Reading a nanobody interface with prophage pi2 protein 38

The starting design is a nanobody that sits against prophage pi2 protein 38, from Allobaculum stercoricanis, using its CDR2 and CDR3 loops. Nothing here is measured: all structures and outcomes are computed predictions.

Starting design: QVQLQESGGGLVQAGGSLRLSCAASGQTLSNFHTGWFRQAPGKEREFVALIRKITGSTYYADSVQGRFTISRDNAETTVYLQMNSLKPEDTAVYYCAAGEGGNFGYEEYYDYWGQGTQVTVSS

Target: MTKDRLDKVLQAFDYPCAWGLFKTPQVPPYVIYDNGNSRNVYSDERILKTIDSFEIELYHNDYAERLKFENYLTQSGIIWQRFVSDTYISSEDVFQSIYEVVR

Here is the predicted structure of the unmutated complex.
Amino acid sequence: MTKDRLDKVLQAFDYPCAWGLFKTPQVPPYVIYDNGNSRNVYSDERILKTIDSFEIELYHNDYAERLKFENYLTQSGIIWQRFVSDTYISSEDVFQSIYEVVR
Amino acid sequence: QVQLQESGGGLVQAGGSLRLSCAASGQTLSNFHTGWFRQAPGKEREFVALIRKITGSTYYADSVQGRFTISRDNAETTVYLQMNSLKPEDTAVYYCAAGEGGNFGYEEYYDYWGQGTQVTVSS
């Protein structure tokens, strides 16, 4: 997965999206994405491969908005994993879900 | 639920350096993006720098880009602002803040604030 491809997929969707941060405040739903964590694959205490990822943060009002986004990612051929689900954020009265997409 | 306390402010000559610290208590900063804001006399409070939760990605206001560096300790209980090449226009009260939302360039979306520490840069 390249940044250029991920940019095109997310920018084509119905929700506003930004790399890193928005320049103006957003009303949910909206998406923020950035470089994610890396992990190493080891063989006999050697690094065989480093796997990089993107992090996608979805800010959503309800389950239907989350499901719409996840279906879109799947239909777009994105292999995603949600590792944070529906965390409520009181300052914005919004739910947050966070995804990993391997690079 | 988290309390923030800034330290490290003071008087410094132009071109000098200071390092600000923001110590968290009550809980760690692992679930928060943490940032620095500043307010000069007679001006509105403005964004300075941010470190994101989880990834630790950093963002800076244009006015400080290349001169200031935000960082976080491994325990995620202290956030630092290293300020180099200080100018008289950097004179302000510097505030540490923590929030959880996606609108983290904007002070109204931060839930927890420190009391502030004065930085004065003499010409």
């Amino acid at each position: 997965m390249t940044k250029d491809r991920l940019d095109k997929v997310l920018q084509a969707f119905d929700y506003p999206c930004a790399w890193g941060l928005f320049k103006t405040p957003q009303v949910p739903p909206y998406v923020i994405y950035d470089n994610g964590n890396s992990r190493n694959v080891y063989s006999d205490e050697r690094i065989l491969k480093t796997i990089d990822s993107f992090e996608i943060e979805l800010y959503h009002n309800d389950y239907a908005e989350r499901l719409k986004f996840e279906n879109y990612l799947t239909q777009s051929g994105i292999i995603w994993q949600r590792f944070v689900s529906d965390t409520y954020i009181s300052s914005e009265d919004v739910f947050q879900s966070i995804y990993e997409v391997v690079r | 639920q988290v309390q923030l306390q800034e330290s490290g402010g003071g008087l410094v000559q132009a071109g000098g350096s200071l390092r600000l610290s923001c110590a968290a208590s009550g809980q760690t900063l692992s679930n928060f993006h943490t940032g620095w804001f500043r307010q000069a006399p007679g001006k509105e409070r403005e964004f300075v720098a941010l470190i994101r939760k989880i990834t630790g990605s950093t963002y800076y206001a244009d006015s400080v880009q290349g001169r200031f560096t935000i960082s976080r300790d491994n325990a995620e209980t202290t956030v630092y602002l290293q300020m180099n090449s200080l100018k008289p226009e950097d004179t302000a009260v510097y505030y540490c803040a923590a929030g959880e939302g996606g609108n983290f360039g904007y002070e109204e979306y931060y839930d927890y604030w420190g009391q502030g520490t004065q930085v004065t840069v003499s010409s």

Numbering runs sequentially along each chain, not by an antibody scheme. Residues belong to the binder unless marked as the target's.

In CDR2, R52 forms salt bridges with target D34, E55 and E57. S57 and Y59 hydrogen-bond to target D34, T55 rests on target G36, and Y59 lies against target G20 and L21. In CDR3, E100 meets target I89 and F104 meets target L21. G102 and N103 hydrogen-bond to target Y30 and E92, and N103 also reaches the backbone of target Q26. Y106 lies along target K23 to P25, while Y109 leans on target P25 and E92.

Each round tests substitutions on the incumbent, meaning the best design so far.

What does E100→K in CDR3 do to complex formation? It is predicted to leave it about the same. The glutamate rests against target I89, whereas the lysine only grazes target Y59, I89 and Q96. R52 also loses its salt bridge to target E55, and Y106 its packing against target K23. Reversing the charge brings no net benefit in this setting, and the starting design stays.

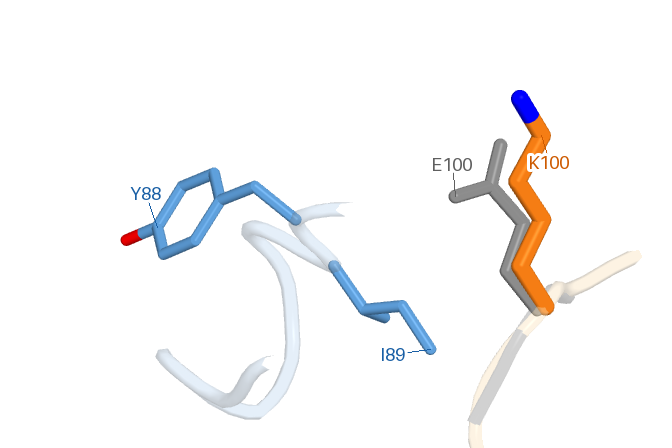
E100→K near target Y88 and I89, with the old side chain gray, the new one orange and target residues blue. Here and below, any dashes link polar atoms that lie close in one sampled model; the discussion ignores those that don't recur across predictions.

How does N103→W alter the way the binder recognises the target? Predicted recognition worsens, and the variant cannot be placed reliably. Asparagine fits against target P25 and E92 while hydrogen-bonding to target Q26, Y30 and E92. A bulky indole probably cannot reproduce that compact polar arrangement, so N103 remains.

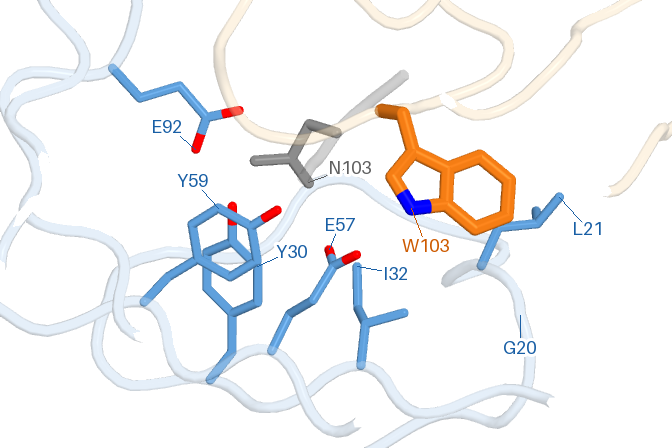
N103→W laid onto the incumbent's pose, near target L21, Y30, I32 and E92.

Does a variant with both G105→L and Y109→G bind more tightly or more loosely? More tightly, by prediction, and it becomes the incumbent. Where glycine made no steady contact, L105 now lies against target L21 and K23, a natural setting for a hydrophobic side chain. G109 gives up the tyrosine's packing on target P25 and E92, but E108 and D111 gain hydrogen bonds to target S91.

These gains seem to outweigh the loss of the links from R52 to target E55, S57 to target D34 and Y106 to the side of target K23. This round alone cannot divide the credit between the substitutions.

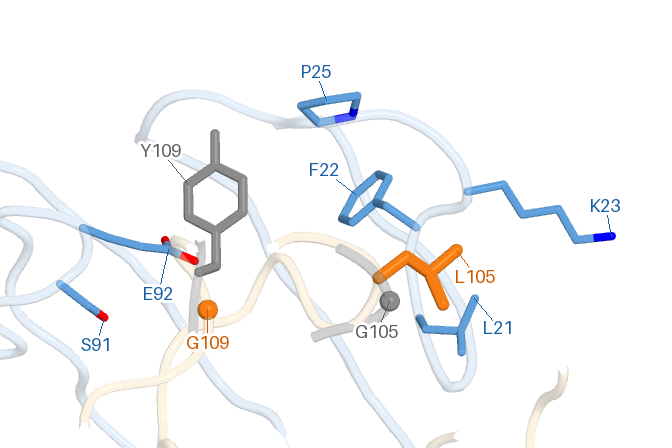
G105→L and Y109→G with target L21, K23, P25, S91 and E92.

What happens to binding with Y110→D? It is predicted to fall sharply, with no dependable placement of the binder. The tyrosine only brushes target S91, so direct contact does not explain the loss. Its ring may support CDR3, or another negative charge may be unwelcome near target E92. Y110 is kept.

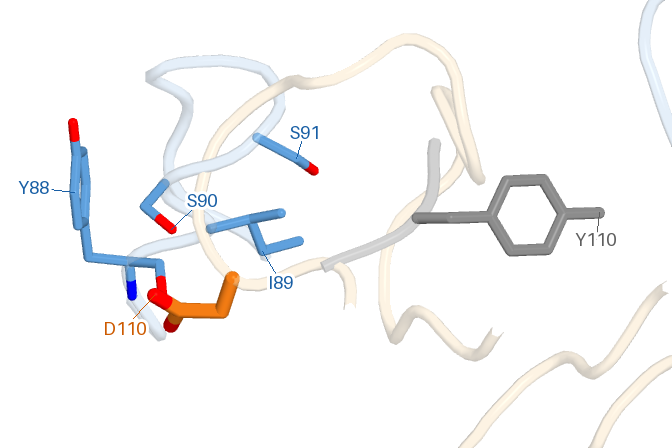
Y110→D laid onto the incumbent's pose, beside target Y88 to S91.

Is Y59→W in CDR2 enhancing, neutral or detrimental for affinity? Neutral, as modelled. Tryptophan lies against target L21 just as tyrosine does, suggesting that either broad aromatic face can cover this leucine. With nothing gained, the tyrosine stays.

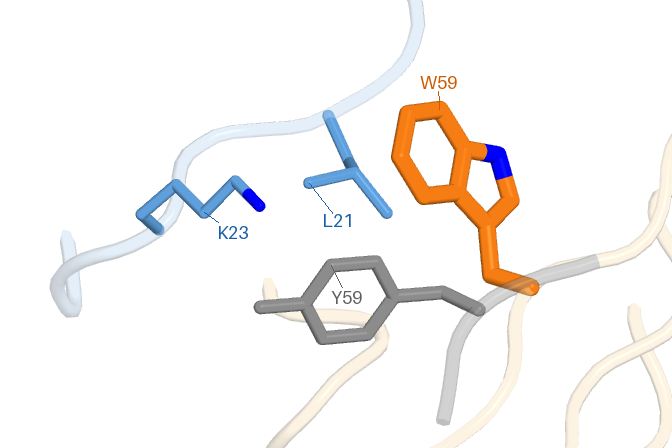
Y59→W beside target L21 and K23.

Say we put T55→A into the binder: gain, loss or no real change? No real change is predicted. In the incumbent, the threonine rests on target N35, which the shorter alanine scarcely reaches. That contact appears to contribute little, and the substitution is not carried forward.

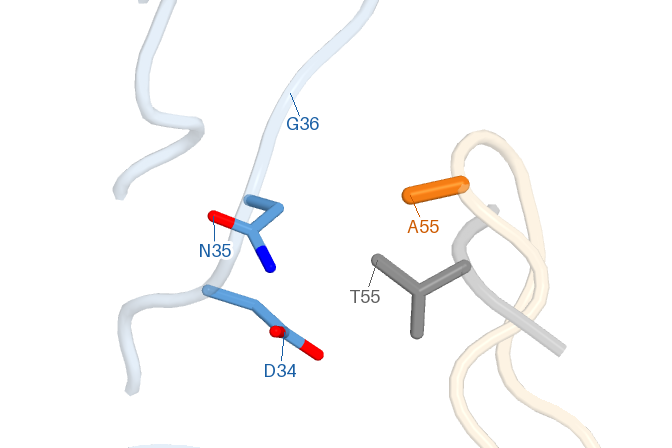
T55→A beside target D34, N35 and G36.

How does complex formation respond to Y59→E? It is predicted to be strongly disfavoured, and no trustworthy pose emerges. The aromatic ring covering target L21 gives way to a carboxylate, which prefers water to a hydrocarbon neighbour. That mismatch is the likely cause, and the incumbent stands.

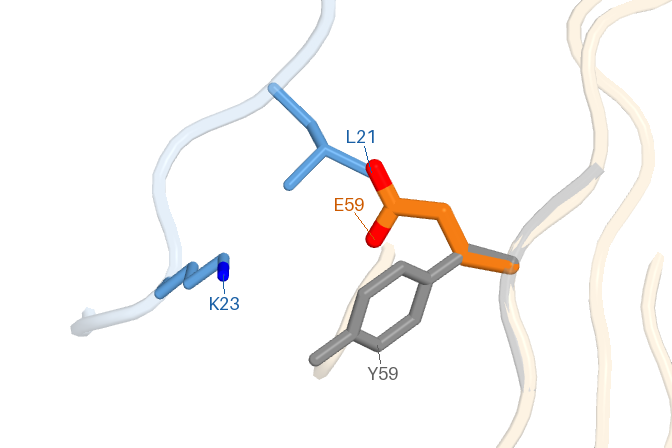
Y59→E laid onto the incumbent's pose, near target L21 and K23.

How do Y59→L and F104→Y together alter recognition? It worsens in the prediction, so neither is kept. L59 still meets target L21. Y104 retains the phenylalanine's contacts with target L21 and I32 and adds a hydrogen bond to target E57, while T55 slips off target N35. An extra hydrogen bond evidently does not guarantee a better design, though either substitution could be responsible.

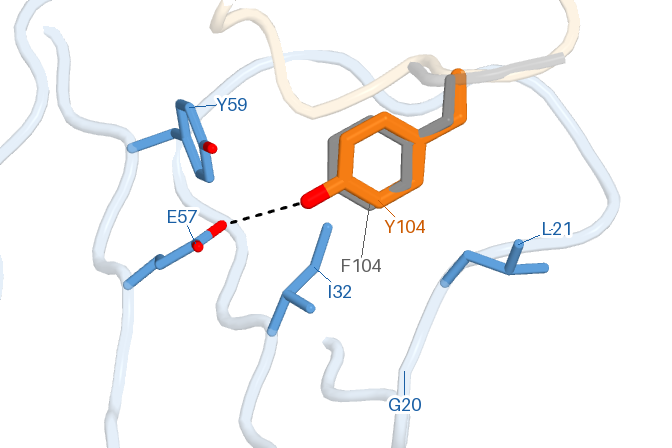
F104→Y with target G20, L21, I32, E57 and Y59.

Does E100→K, now made on the design carrying L105 and G109, tighten or loosen binding? Predicted binding tightens, and this variant becomes the incumbent. Both residues rest against target I89 and make a backbone hydrogen bond to target Q96, and the lysine actually loses the one to target Y59. The contacts therefore do not explain the gain, although a positive charge may suit this acidic face. The same substitution was neutral earlier, so its value seems to depend on the surrounding loop.

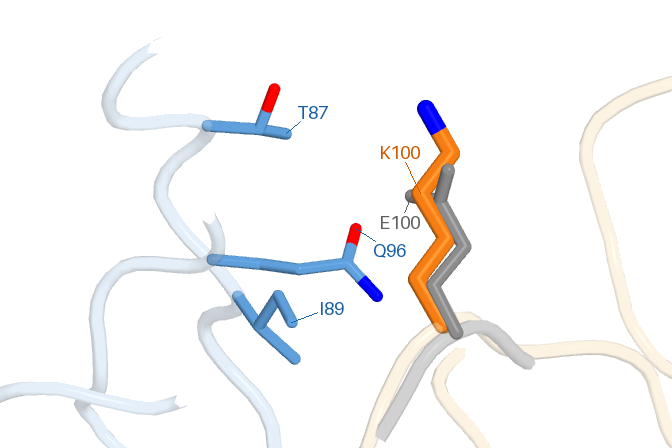
E100→K with target T87, I89 and Q96.

What happens to binding with N103→R and L105→Y? It is expected to drop steeply, and both are discarded. Arginine still reaches target Q26 and E92, but loses the asparagine's contact with target P25 and its side-chain hydrogen bonds to target Y30 and E92. Y105 keeps target K23 but leaves target L21.

Nearby, G102 parts from target Y30, E108 from target E92 and D111 from the backbone of target S91, while the binder's Y59 gains a hydrogen bond to target D34. The pattern suggests a disturbed CDR3, without showing which substitution is to blame.

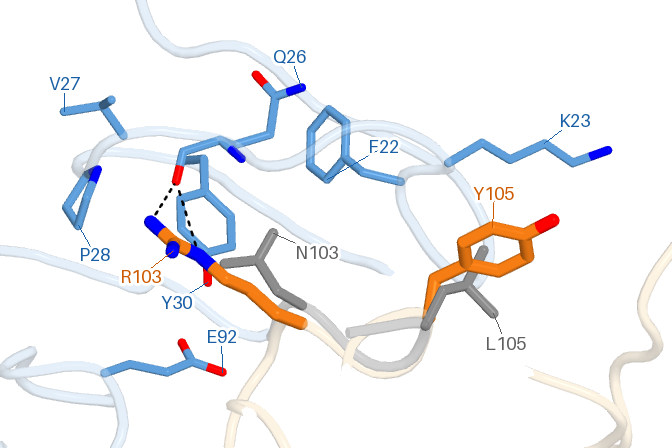
N103→R and L105→Y with target K23, Q26, Y30 and E92.

Would you class N103→S as enhancing, neutral or detrimental? Strongly detrimental, by prediction. Serine keeps hydrogen bonds to target E92 but no longer engages target P25, Q26 or Y30. G102 also loses target Y30, and E108 comes away from target E92. With both smaller and larger replacements faring poorly, asparagine's particular reach and amide group seem to matter, and it stays.

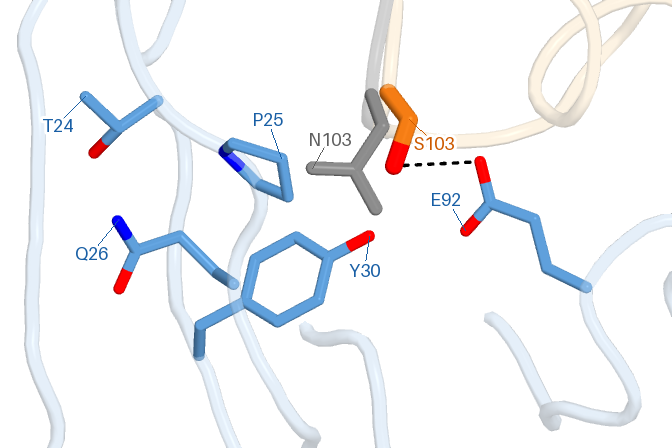
N103→S with target P25, Q26, Y30 and E92.

Say we restore the original tyrosine with G109→Y: gain, loss or no real change? A predicted loss. Glycine only skims target S91 and E92, whereas tyrosine presses on E92 and makes a backbone hydrogen bond to S91. S57 also regains target D34. However, E108 loses its hold on target S91 and E92, and F104 leaves target I32. Glycine is retained, and its value may lie in letting its neighbours settle.

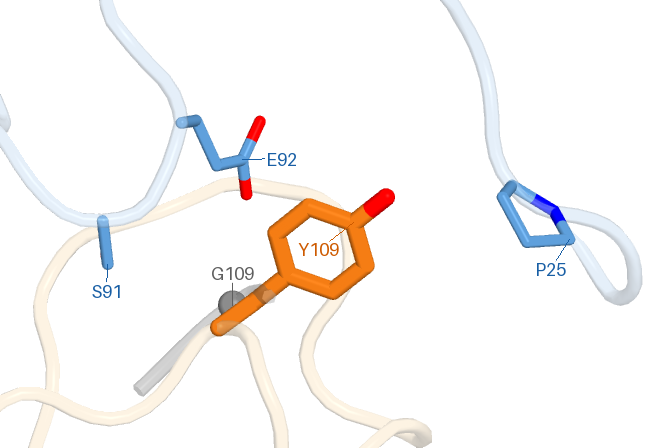
G109→Y with target P25, S91 and E92.

What does Y59→I do to complex formation? It is predicted to be disfavoured, so the tyrosine remains. Isoleucine still touches target L21, but L105 loses that same leucine and F104 loses target I32. Being hydrophobic is apparently not enough here. A broad ring may help organise the whole cluster around target L21.

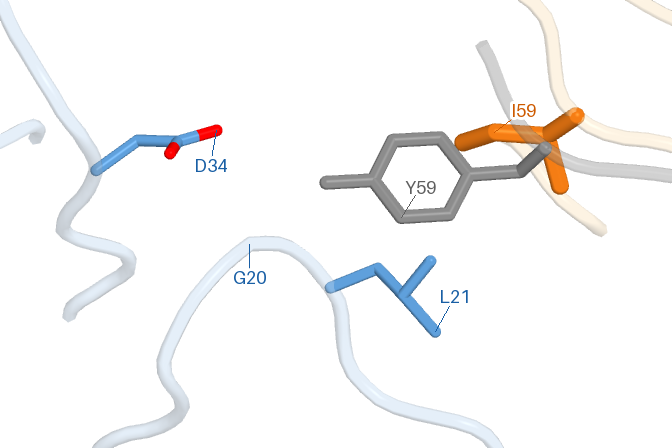
Y59→I with target G20, L21 and D34.

How does D111→Y alter recognition? Modelled recognition worsens. Aspartate hydrogen-bonds to target S90 and S91, including the backbone of S91, while tyrosine makes only glancing contact with them. A short carboxylate is well suited to accepting bonds from hydroxyls and backbone amides, which probably explains the preference. D111 is kept.

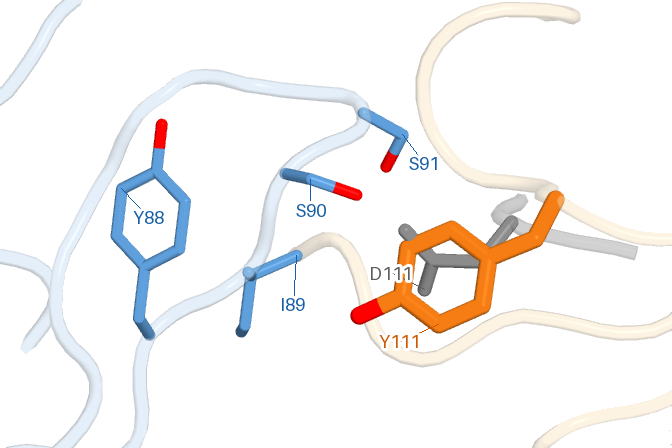
D111→Y beside target Y88, I89, S90 and S91.

With G101→E and D111→Q, is binding tighter or looser? Much looser, according to the prediction, which finds no convincing pose. G101 lies lightly against target Y30, Y59, I89 and E92, where a charged side chain may not fit. Glutamine also changes the length and charge of the residue serving target S90 and S91. Either could do the damage, and neither is adopted.

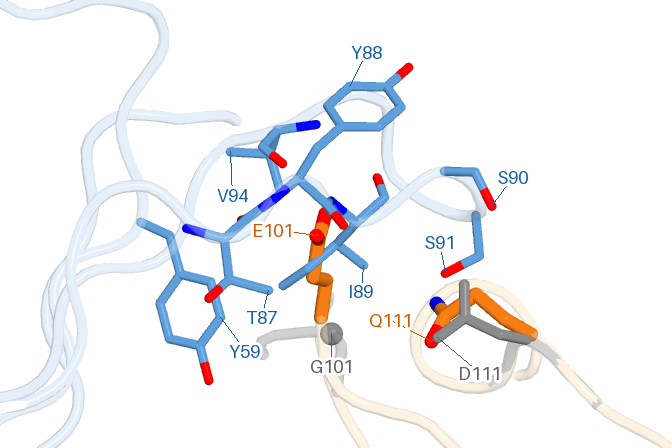
G101→E and D111→Q laid onto the incumbent's pose, near target Y59, I89, S90 and S91.

What happens to binding with Y59→A and K100→F? It is predicted to go down a long way, and the incumbent stands. Alanine hardly reaches target L21, which the tyrosine covered. Phenylalanine keeps the lysine's contact with target I89 but loses its charge and the backbone hydrogen bond to target Q96, and E108 leaves target E92. Losing the ring at 59 fits the earlier pattern, but the two effects cannot be separated.

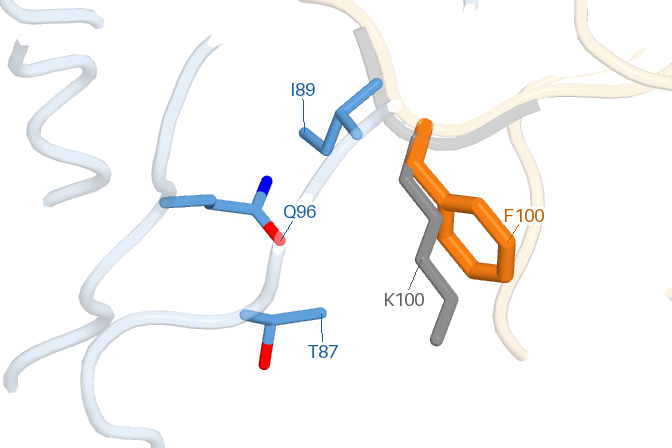
K100→F with target T87, I89 and Q96.

Is Y110→H enhancing, neutral or detrimental? Its computed effect on affinity is about neutral, so Y110 stays. Histidine brushes target S91 much as tyrosine does, although R52 loses its salt bridge to target D34 and F104 its contact with target I32. Set beside the aspartate result, this suggests that the position needs a ring, or simply no negative charge.

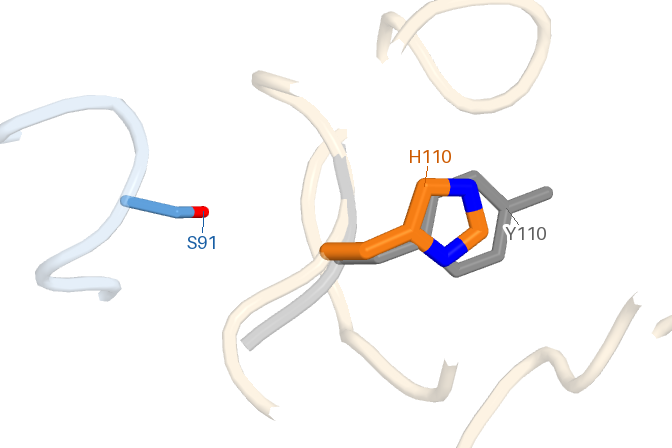
Y110→H beside target S91.

Say we introduce H33→N in CDR1: gain, loss or no real change? A predicted gain, and the variant becomes the incumbent. Neither residue makes steady contact with the target. R52 even loses its links to target D34 and the backbone of target G20, and F104 leaves target I32. The contacts offer no explanation, though an indirect effect on the neighbouring loops is possible.

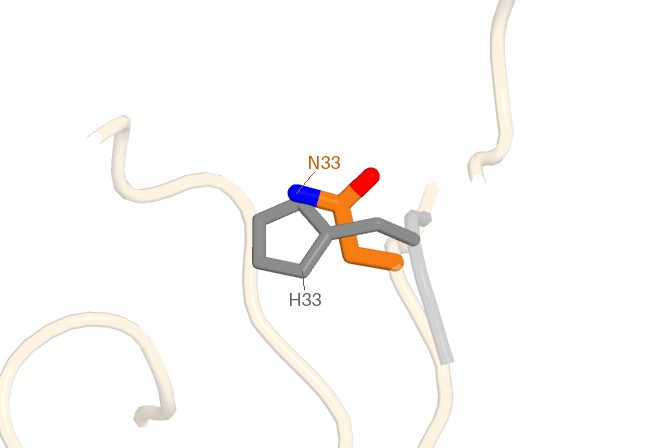
H33→N, with no target residue close enough to be drawn.

How does complex formation respond to E108→Q? It is predicted to be essentially unaffected. Glutamine keeps the backbone hydrogen bond to target S91 and the contact with target E92, while removing a negative charge close to that glutamate. The apparent repulsion seems to cost little, and E108 is retained.

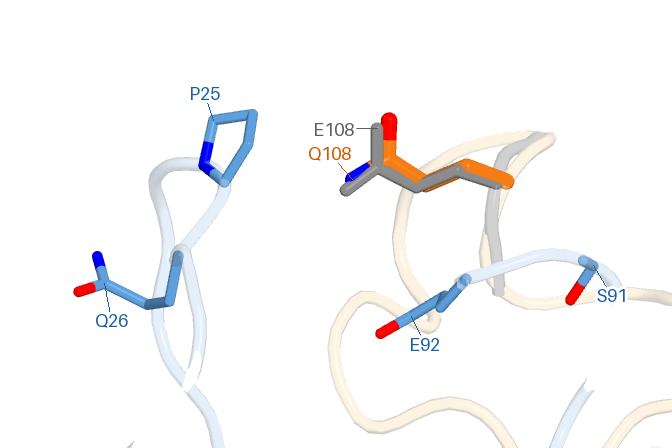
E108→Q with target P25, Q26, S91 and E92.

The best design overall carries H33→N, E100→K, G105→L and Y109→G. Its predicted binding is far better than that of the starting design, and its interface is modelled with confidence.

Final design: QVQLQESGGGLVQAGGSLRLSCAASGQTLSNFNTGWFRQAPGKEREFVALIRKITGSTYYADSVQGRFTISRDNAETTVYLQMNSLKPEDTAVYYCAAGKGGNFLYEEGYDYWGQGTQVTVSS

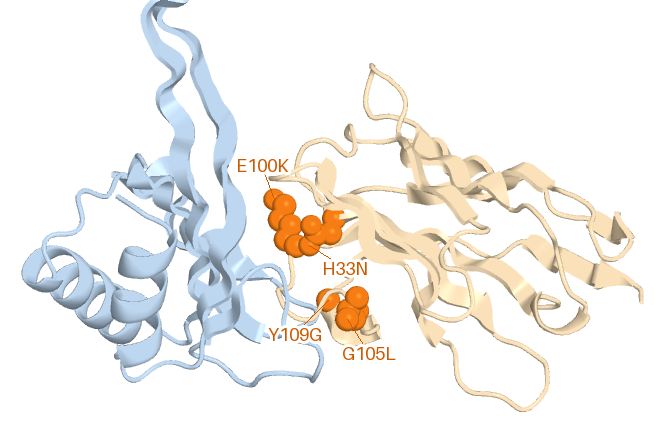
The final complex, with the target pale blue, the binder pale orange and side chains that differ from the start as orange spheres.

The predictions favour a compact polar centre in CDR3. Keep asparagine at 103, where it meets target P25, Q26 and E92, with G102 bonding through its backbone to target Y30 and E92. Beside them, they favour hydrophobic cover for target L21: tyrosine or tryptophan at 59, together with F104 and L105, although those last two were only changed in pairs. Y106 lies along target K23 to P25, and R52 pairs with target E57, but neither was varied.

Around target I89 to E92, the predictions favour lysine at 100 in the revised loop, glycine at 109 and aspartate at 111 for the target's serines. Position 110 accepts tyrosine or histidine, 108 glutamate or glutamine, and 55 threonine or alanine. Away from direct contact, asparagine is preferred to histidine at 33.

They argue against acidic residues at 59 and 110, non-aromatic replacements at 59, larger or smaller residues at 103, and tyrosine at 109 or 111. G101 is also safest left alone, though it was never tested singly. A substitution that adds a contact of its own is best judged by what its neighbours keep or lose.